Minibinder designs against a viral tail protein

The binder covers a patch of a tail protein from a viral metagenome, formed by two helical stretches and a glycine-rich loop. The patch is largely nonpolar, but includes an arginine and a glutamate. All structures and binding effects here are computed rather than measured.

Target, possibly one domain of the protein: MITDDDIKEITECFVEIVNKTGELETITGSYKDKRSLAIQIVGTMISTGFIIDDGKLRMLNDGVDKPTIKVTMDKNTYWGVLNSTNSGLARAKIFTGVFTEESIMVSPLPGIGGGMLHIENVIQIFDIIAKQVMG

Starting binder, 82 residues: MTREEVVEEIREIIKNLDPEVREDLEFLLRLVVSTLTEVVSEEEVVEALEDMLEGVREYDRTGDEEELDAILEVVVEFFKAL

Computed backbone of the complex, before any changes:
Amino acid sequence: MITDDDIKEITECFVEIVNKTGELETITGSYKDKRSLAIQIVGTMISTGFIIDDGKLRMLNDGVDKPTIKVTMDKNTYWGVLNSTNSGLARAKIFTGVFTEESIMVSPLPGIGGGMLHIENVIQIFDIIAKQVMG
Amino acid sequence: MTREEVVEEIREIIKNLDPEVREDLEFLLRLVVSTLTEVVSEEEVVEALEDMLEGVREYDRTGDEEELDAILEVVVEFFKAL
Repeated sequence: MITDDDIKEITECFVEIVNKTGELETITGSYKDKRSLAIQIVGTMISTGFIIDDGKLRMLNDGVDKPTIKVTMDKNTYWGVLNSTNSGLARAKIFTGVFTEESIMVSPLPGIGGGMLHIENVIQIFDIIAKQVMG
Repeated sequence: MTREEVVEEIREIIKNLDPEVREDLEFLLRLVVSTLTEVVSEEEVVEALEDMLEGVREYDRTGDEEELDAILEVVVEFFKAL
């Protein structure tokens, strides 16, 4: 099956792909406060992840980075989102993962009037990846 | 109502709400339109938006935060059915 090392390697590729587009820099340039968002992928033995740093992604340095918003999912959930057949289904998986299945944990927990932007940023990152890989 | 009419009605109501509530409702509106258009019929998109509009109207009328939870639940239920 997909290994923790495979997840790390493909995540490194996605970080480069997202950064190459410049789209995240545009999206985060409108931030009004100093938020940092990390996405952690929990593996069988090794976790990996990425963090938004100054409008670009970089690999998460777990235990060192102190994100203000942390999104956590296991590698199977992550792989399932990445392999969705269209962006609408990927977005639905992310949204329901957070609010229904609890397969995607967000800290602090968002609600209307309290930080749904965290979910939007997650969706936007996966949309960028999907456009470059599938499109 | 047409999709465009419902969207405009929602936007007219939410523009005067607290900025954080308005931003999050606008996000949900964009999400509903962009996601459902790709996976369900136009009629189903309009139905989802009309349910959303009803919740937005109730929140505007009452100011009760329970109405915000109801709006989120409407969106969650539509996505669950996908």

The binder meets this surface with its helices 2 and 4. Each design applies edits to the current lead, initially the starting binder, and is compared with it.

Design 1. The binder is altered by E20K/D24W/E38L, and its predicted grip loosens. In the lead, E20 touches target G113, D24 hydrogen-bonds to the backbone of target G113 and G114, and E38 bonds to target S87 and R91. The variant sits elsewhere: K20 grazes target M1, W24 lies against target I2, D6, I10 and W79, and L38 meets target K20, T21 and Q132. Losing the polar anchors plausibly lets it move, and the edits are dropped.

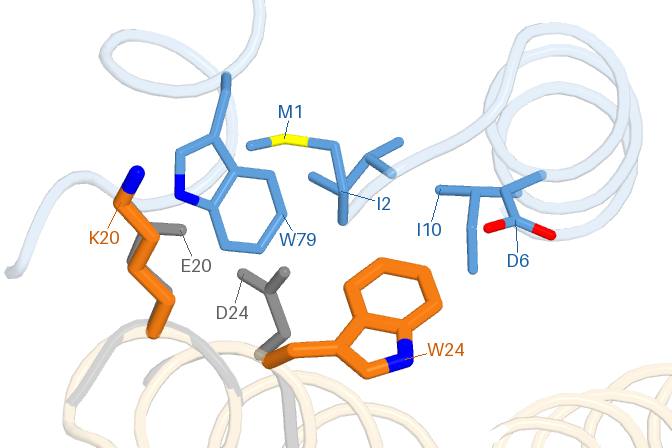
D24W and E20K near target M1, I2, D6, I10 and W79, with the old binder laid onto the new pose, old side chains gray, new ones orange and target residues blue. Dashes in these pictures mark polar contacts in a single prediction; a bond that most other predictions lack is treated as absent in the text.

Design 2. Incorporating V39T/E65R is predicted to boost affinity. Position 39 trades contact with target L89 for G88. E65 has no steady partner, whereas R65 hydrogen-bonds to the backbone of target I112. Arginine is a long hydrogen-bond donor suited to reaching a loop carbonyl, so it is the likelier cause, though neither edit is tested alone. This becomes the current lead.

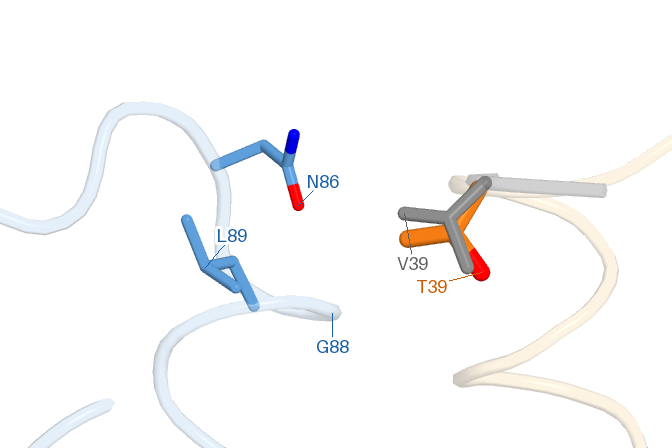
V39T beside target N86, G88 and L89.

Design 3. The L25M/S34A/L68F variant is expected to bind far worse, and no reliable placement emerges for it. In the lead, both leucines rest against target I112, and S34 hydrogen-bonds to target R91. Reshaping the pocket around I112 while removing the serine hydroxyl may be too much at once. The lead stands.

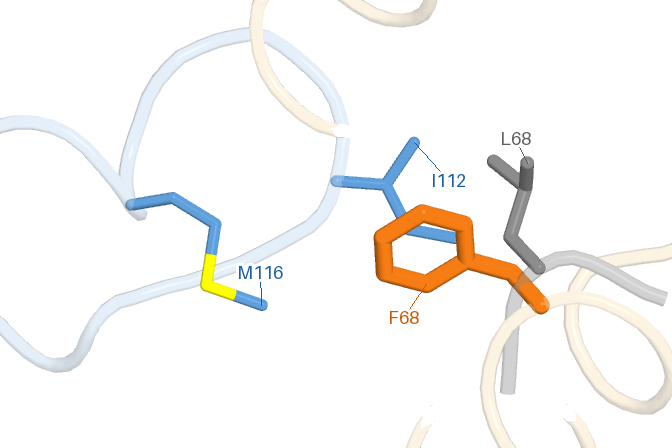
L68F beside target I112 and M116.

Design 4. With E23N/D24L/L28M, the modelled grip loosens greatly and the binder's position becomes uncertain. E23 has no steady contact to lose, but L28 lies against target F95, I112 and M116. Leucine, like tryptophan in design 1, cannot make the side-chain hydrogen bonds that D24 accepts from the target loop. That shared loss points to D24 without isolating it, and the edits are discarded.

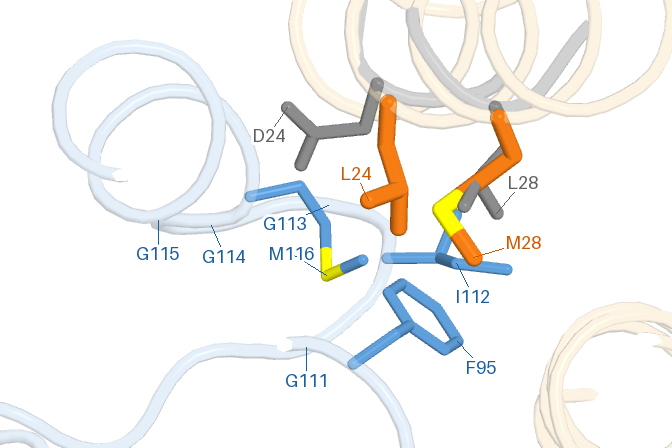
D24L and L28M, laid onto the earlier design's pose, near target F95 and G111 through M116.

Design 5. Incorporating E20D/E23Q leaves predicted affinity about the same. D20 keeps the contact with target G113 and adds G114, which binder D24 now also rests against, while Q23 only brushes target L117. These conservative changes at the rim appear to add little, so the lead is unchanged.

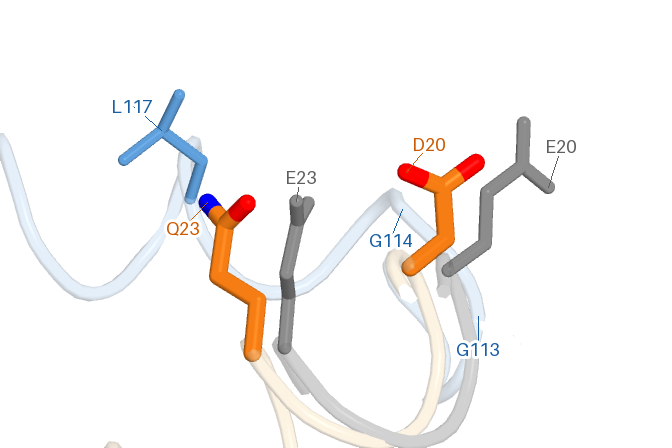
E20D and E23Q beside target G113, G114 and L117.

Design 6. The E20K/T39V variant is predicted to bind better. K20 touches target G113 as glutamate does, and the restored valine covers target L89 as well as G88. Binder E23 now reaches target L117, and S34 bonds to target R91 through its backbone instead of its side chain. Valine may suit the nonpolar L89 better than threonine, though the lysine could also contribute. This becomes the current lead, differing from the start by E20K/E65R.

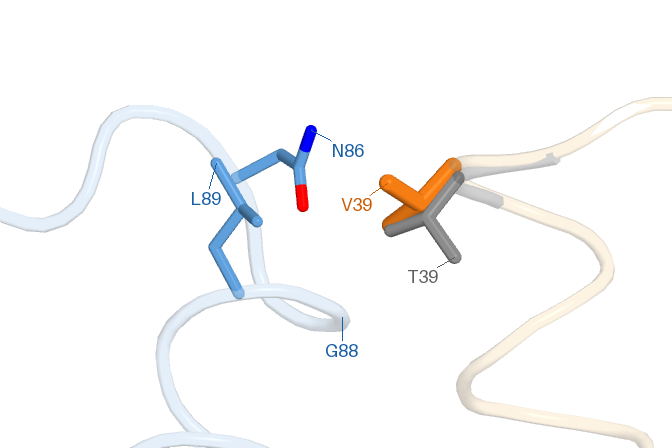
T39V beside target N86, G88 and L89.

Design 7. The binder takes L31F/S34D, and its computed grip weakens. F31 meets the same target residues as leucine, R91, F95 and I123. D34 keeps the backbone bond to target R91 but forms no salt bridge with it. Binder E38 gains a bond to target S87, while F27 loses target I119 and L28 loses target I112 and M116. That thinner nonpolar contact may explain the decline, and the lead stands.

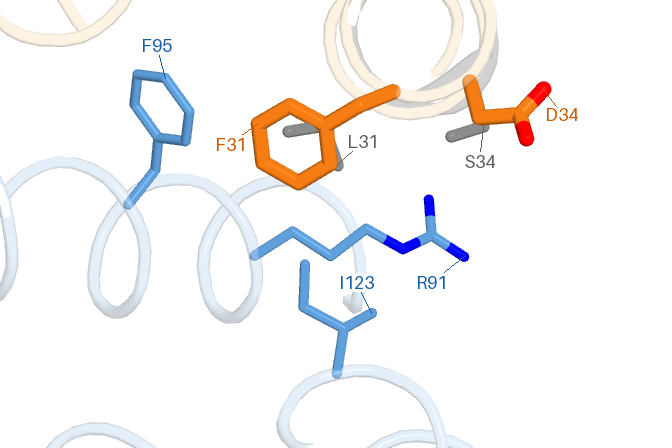
L31F and S34D beside target R91, F95 and I123.

Design 8. Incorporating L31F/F79M is expected to raise affinity. Both positions keep their partners: target R91, F95 and I123 for F31, and target A92 and F95 for M79. A larger ring at one site and a flexible chain at the other may fit better around F95. Given design 7, either S34D is harmful or F31 needs M79 for a net gain. Both edits join the current lead.

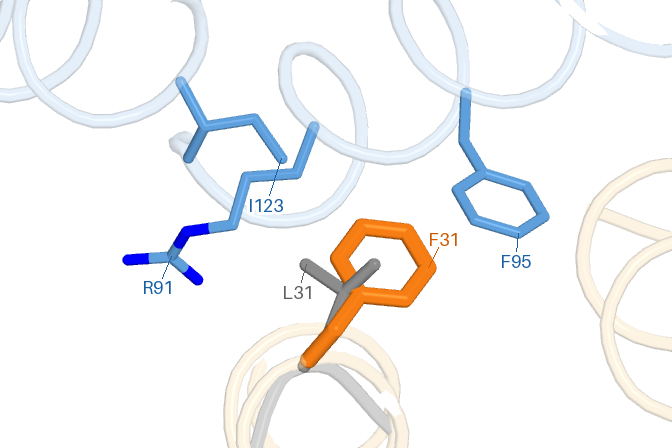
L31F beside target R91, F95 and I123.

Design 9. The E23N/L82F variant binds far worse in the prediction. The shorter N23 loses the contact E23 makes with target L117. At the binder's tip, L82 skims target L89 and A92, whereas F82 settles against A92 alone. These small changes do not explain so large a drop, and neither edit is kept.

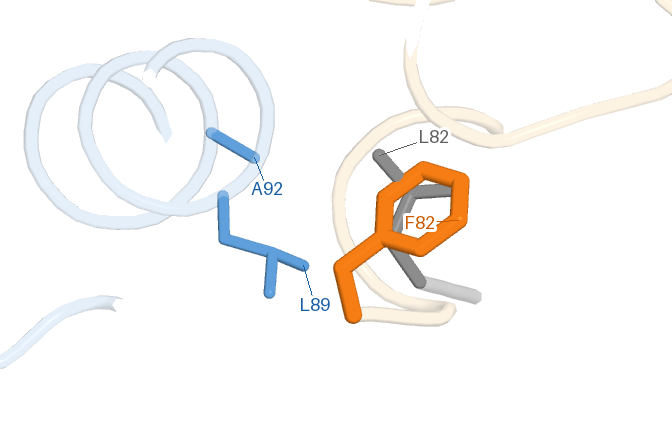
L82F beside target L89 and A92.

Design 10. The binder is altered by F27T/L72M, and its predicted grip stays about as it was. T27 keeps target M116 and E120, gives up I119 and I123, and picks up L117. M72 retains target F95 and F99 and adds I112. Binder D24 gains a bond to the backbone of target G115, while L28 loses target M116. Gains and losses may cancel, and the lead stands.

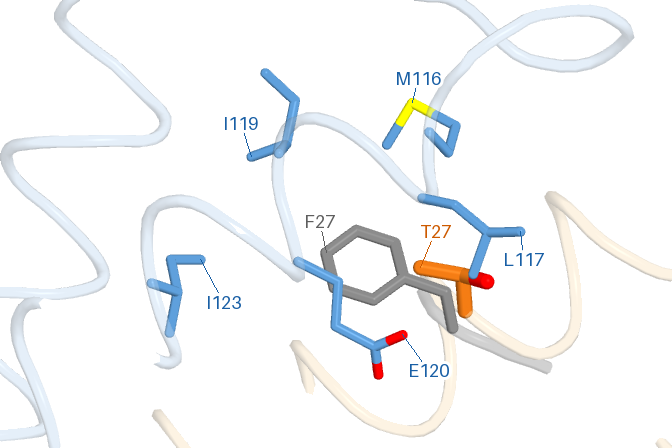
F27T beside target M116, L117, I119, E120 and I123.

Design 11. Incorporating E38D/E77S has little effect on computed affinity. E38 touches target G88 and bonds through its backbone to target N86, and D38 exchanges these for a salt bridge with target R91. Position 77 has no steady contact in either form. A salt bridge here seems worth no more than what it replaces, so the edits are not kept.

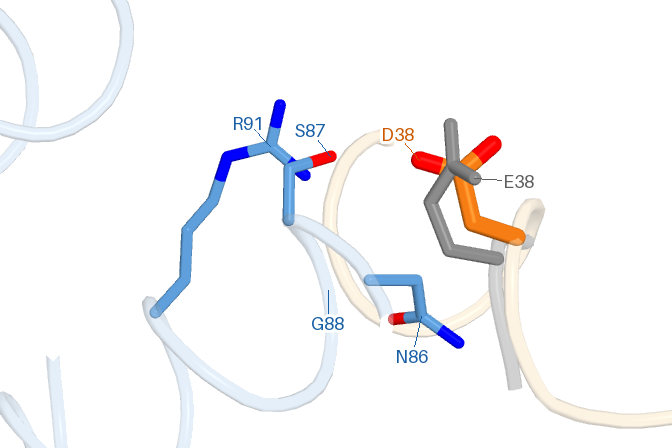
E38D beside target N86, S87, G88 and R91.

Design 12. The S34A/V75D variant is predicted to bind far worse, with no dependable model of the complex. In the lead, S34 bonds to target R91 through its backbone, which alanine could also do, and V75 lies against target F95. Burying a carboxylate against that ring is the likelier problem, although S34A also appears in design 3 and cannot be cleared. The lead is retained.

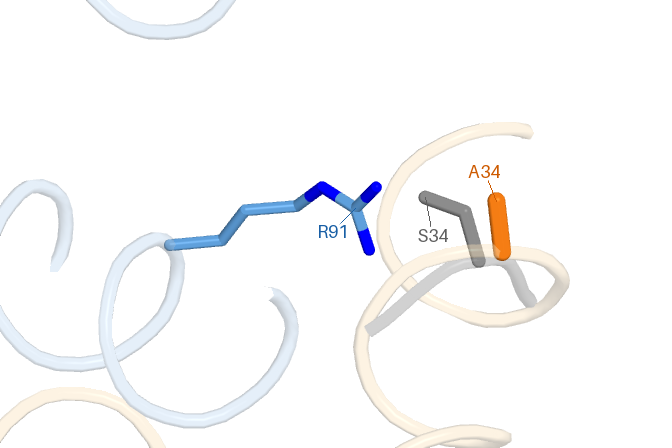
S34A, laid onto the earlier design's pose, near target R91.

Design 13. With L29V/E67D/F78Y, the modelled grip tightens. None of these positions has a steady target contact before or after, and the only change at the interface is that binder F27 loses target I123. The contacts do not explain the gain, which could come from how the binder's own helices fit together. This becomes the current lead.

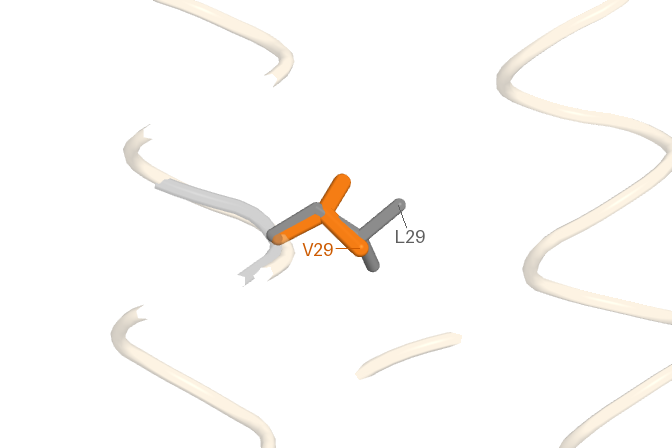
L29V, with no target residue close enough to be drawn.

Design 14. Incorporating L72K/M79Q is expected to reduce affinity sharply. K72 keeps target F99 but leaves F95 for I112 and M116, and Q79 places an amide against target A92 and F95. Binder V39 loses target G88, and I71 loses target I112. E38 gains bonds to target S87, G88 and R91, but these apparently cannot offset putting polar groups on a nonpolar surface. The edits are dropped.

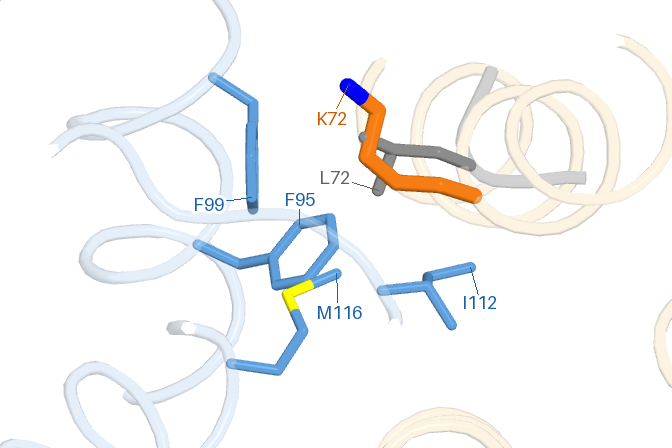
L72K beside target F95, F99, I112 and M116.

Design 15. The E23R/S34R variant is predicted to bind about the same. R23 preserves the contact with target L117. R34 keeps the backbone bond to target R91 and adds a salt bridge with target D127, but brings its positive charge close to R91. Binder E38 swaps target N86 for S87 and R91. Attraction and repulsion may balance, and the lead is unchanged.

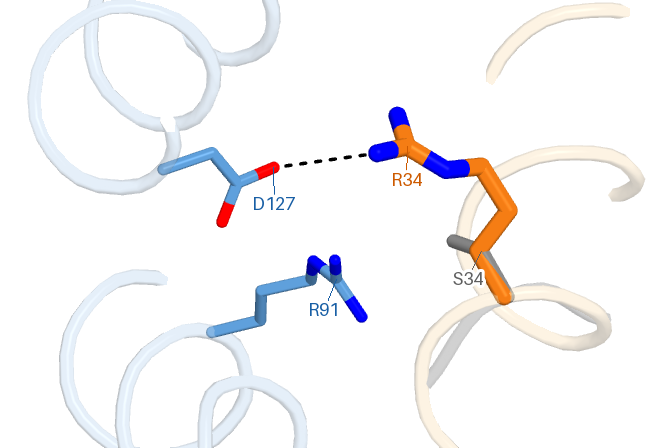
S34R beside target R91 and D127.

Design 16. The binder is altered by L28F/L72Q/M79Q, and its predicted grip loosens greatly, leaving no trustworthy placement. In the lead, all three positions touch target F95, with L28 also meeting target I112 and M116. The glutamines make helix 4 more polar, echoing design 14, and the added ring may crowd the interface. None of the edits is kept.

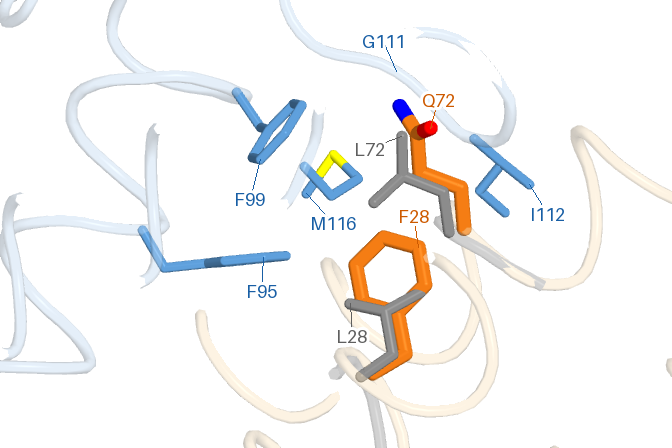
L28F and L72Q beside target F95, F99, G111, I112 and M116.

The best overall is design 13, which carries E20K/L29V/L31F/E65R/E67D/F78Y/F79M relative to the start. It is predicted to bind far better than the starting binder, with a confidently modelled interface.

Final binder: MTREEVVEEIREIIKNLDPKVREDLEFLVRFVVSTLTEVVSEEEVVEALEDMLEGVREYDRTGDREDLDAILEVVVEYMKAL

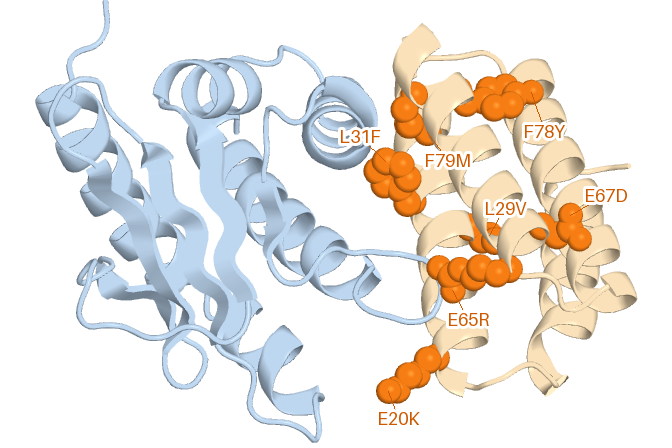
The final complex, with the target pale blue, the binder pale orange and side chains that differ from the start as orange spheres.

The predictions favor a nonpolar face around target F95, F99 and I112. Binder L28, F31, L72, V75, V76 and M79 surround F95, while L25, L68 and I71 help enclose I112. Methionine appears acceptable at 72, and F31 is favored together with M79. Every design that puts a polar or charged side chain at 72, 75 or 79 fares far worse, as does every design that changes L25, L28 or L68, though always alongside other edits.

Around that core, the predictions favor D24 and R65 to hydrogen-bond with the target loop's backbone, and valine at 39 beside target L89. Binder R30 keeps its salt bridge with target E120, but is never varied. Positions 20, 27 and 38 allow some variation, and new salt bridges from 34 or 38 bring no clear predicted gain. Nonpolar replacements for D24 are best avoided, while E23N, L82F, S34A and S34D deserve caution because they appear only in designs predicted to bind worse.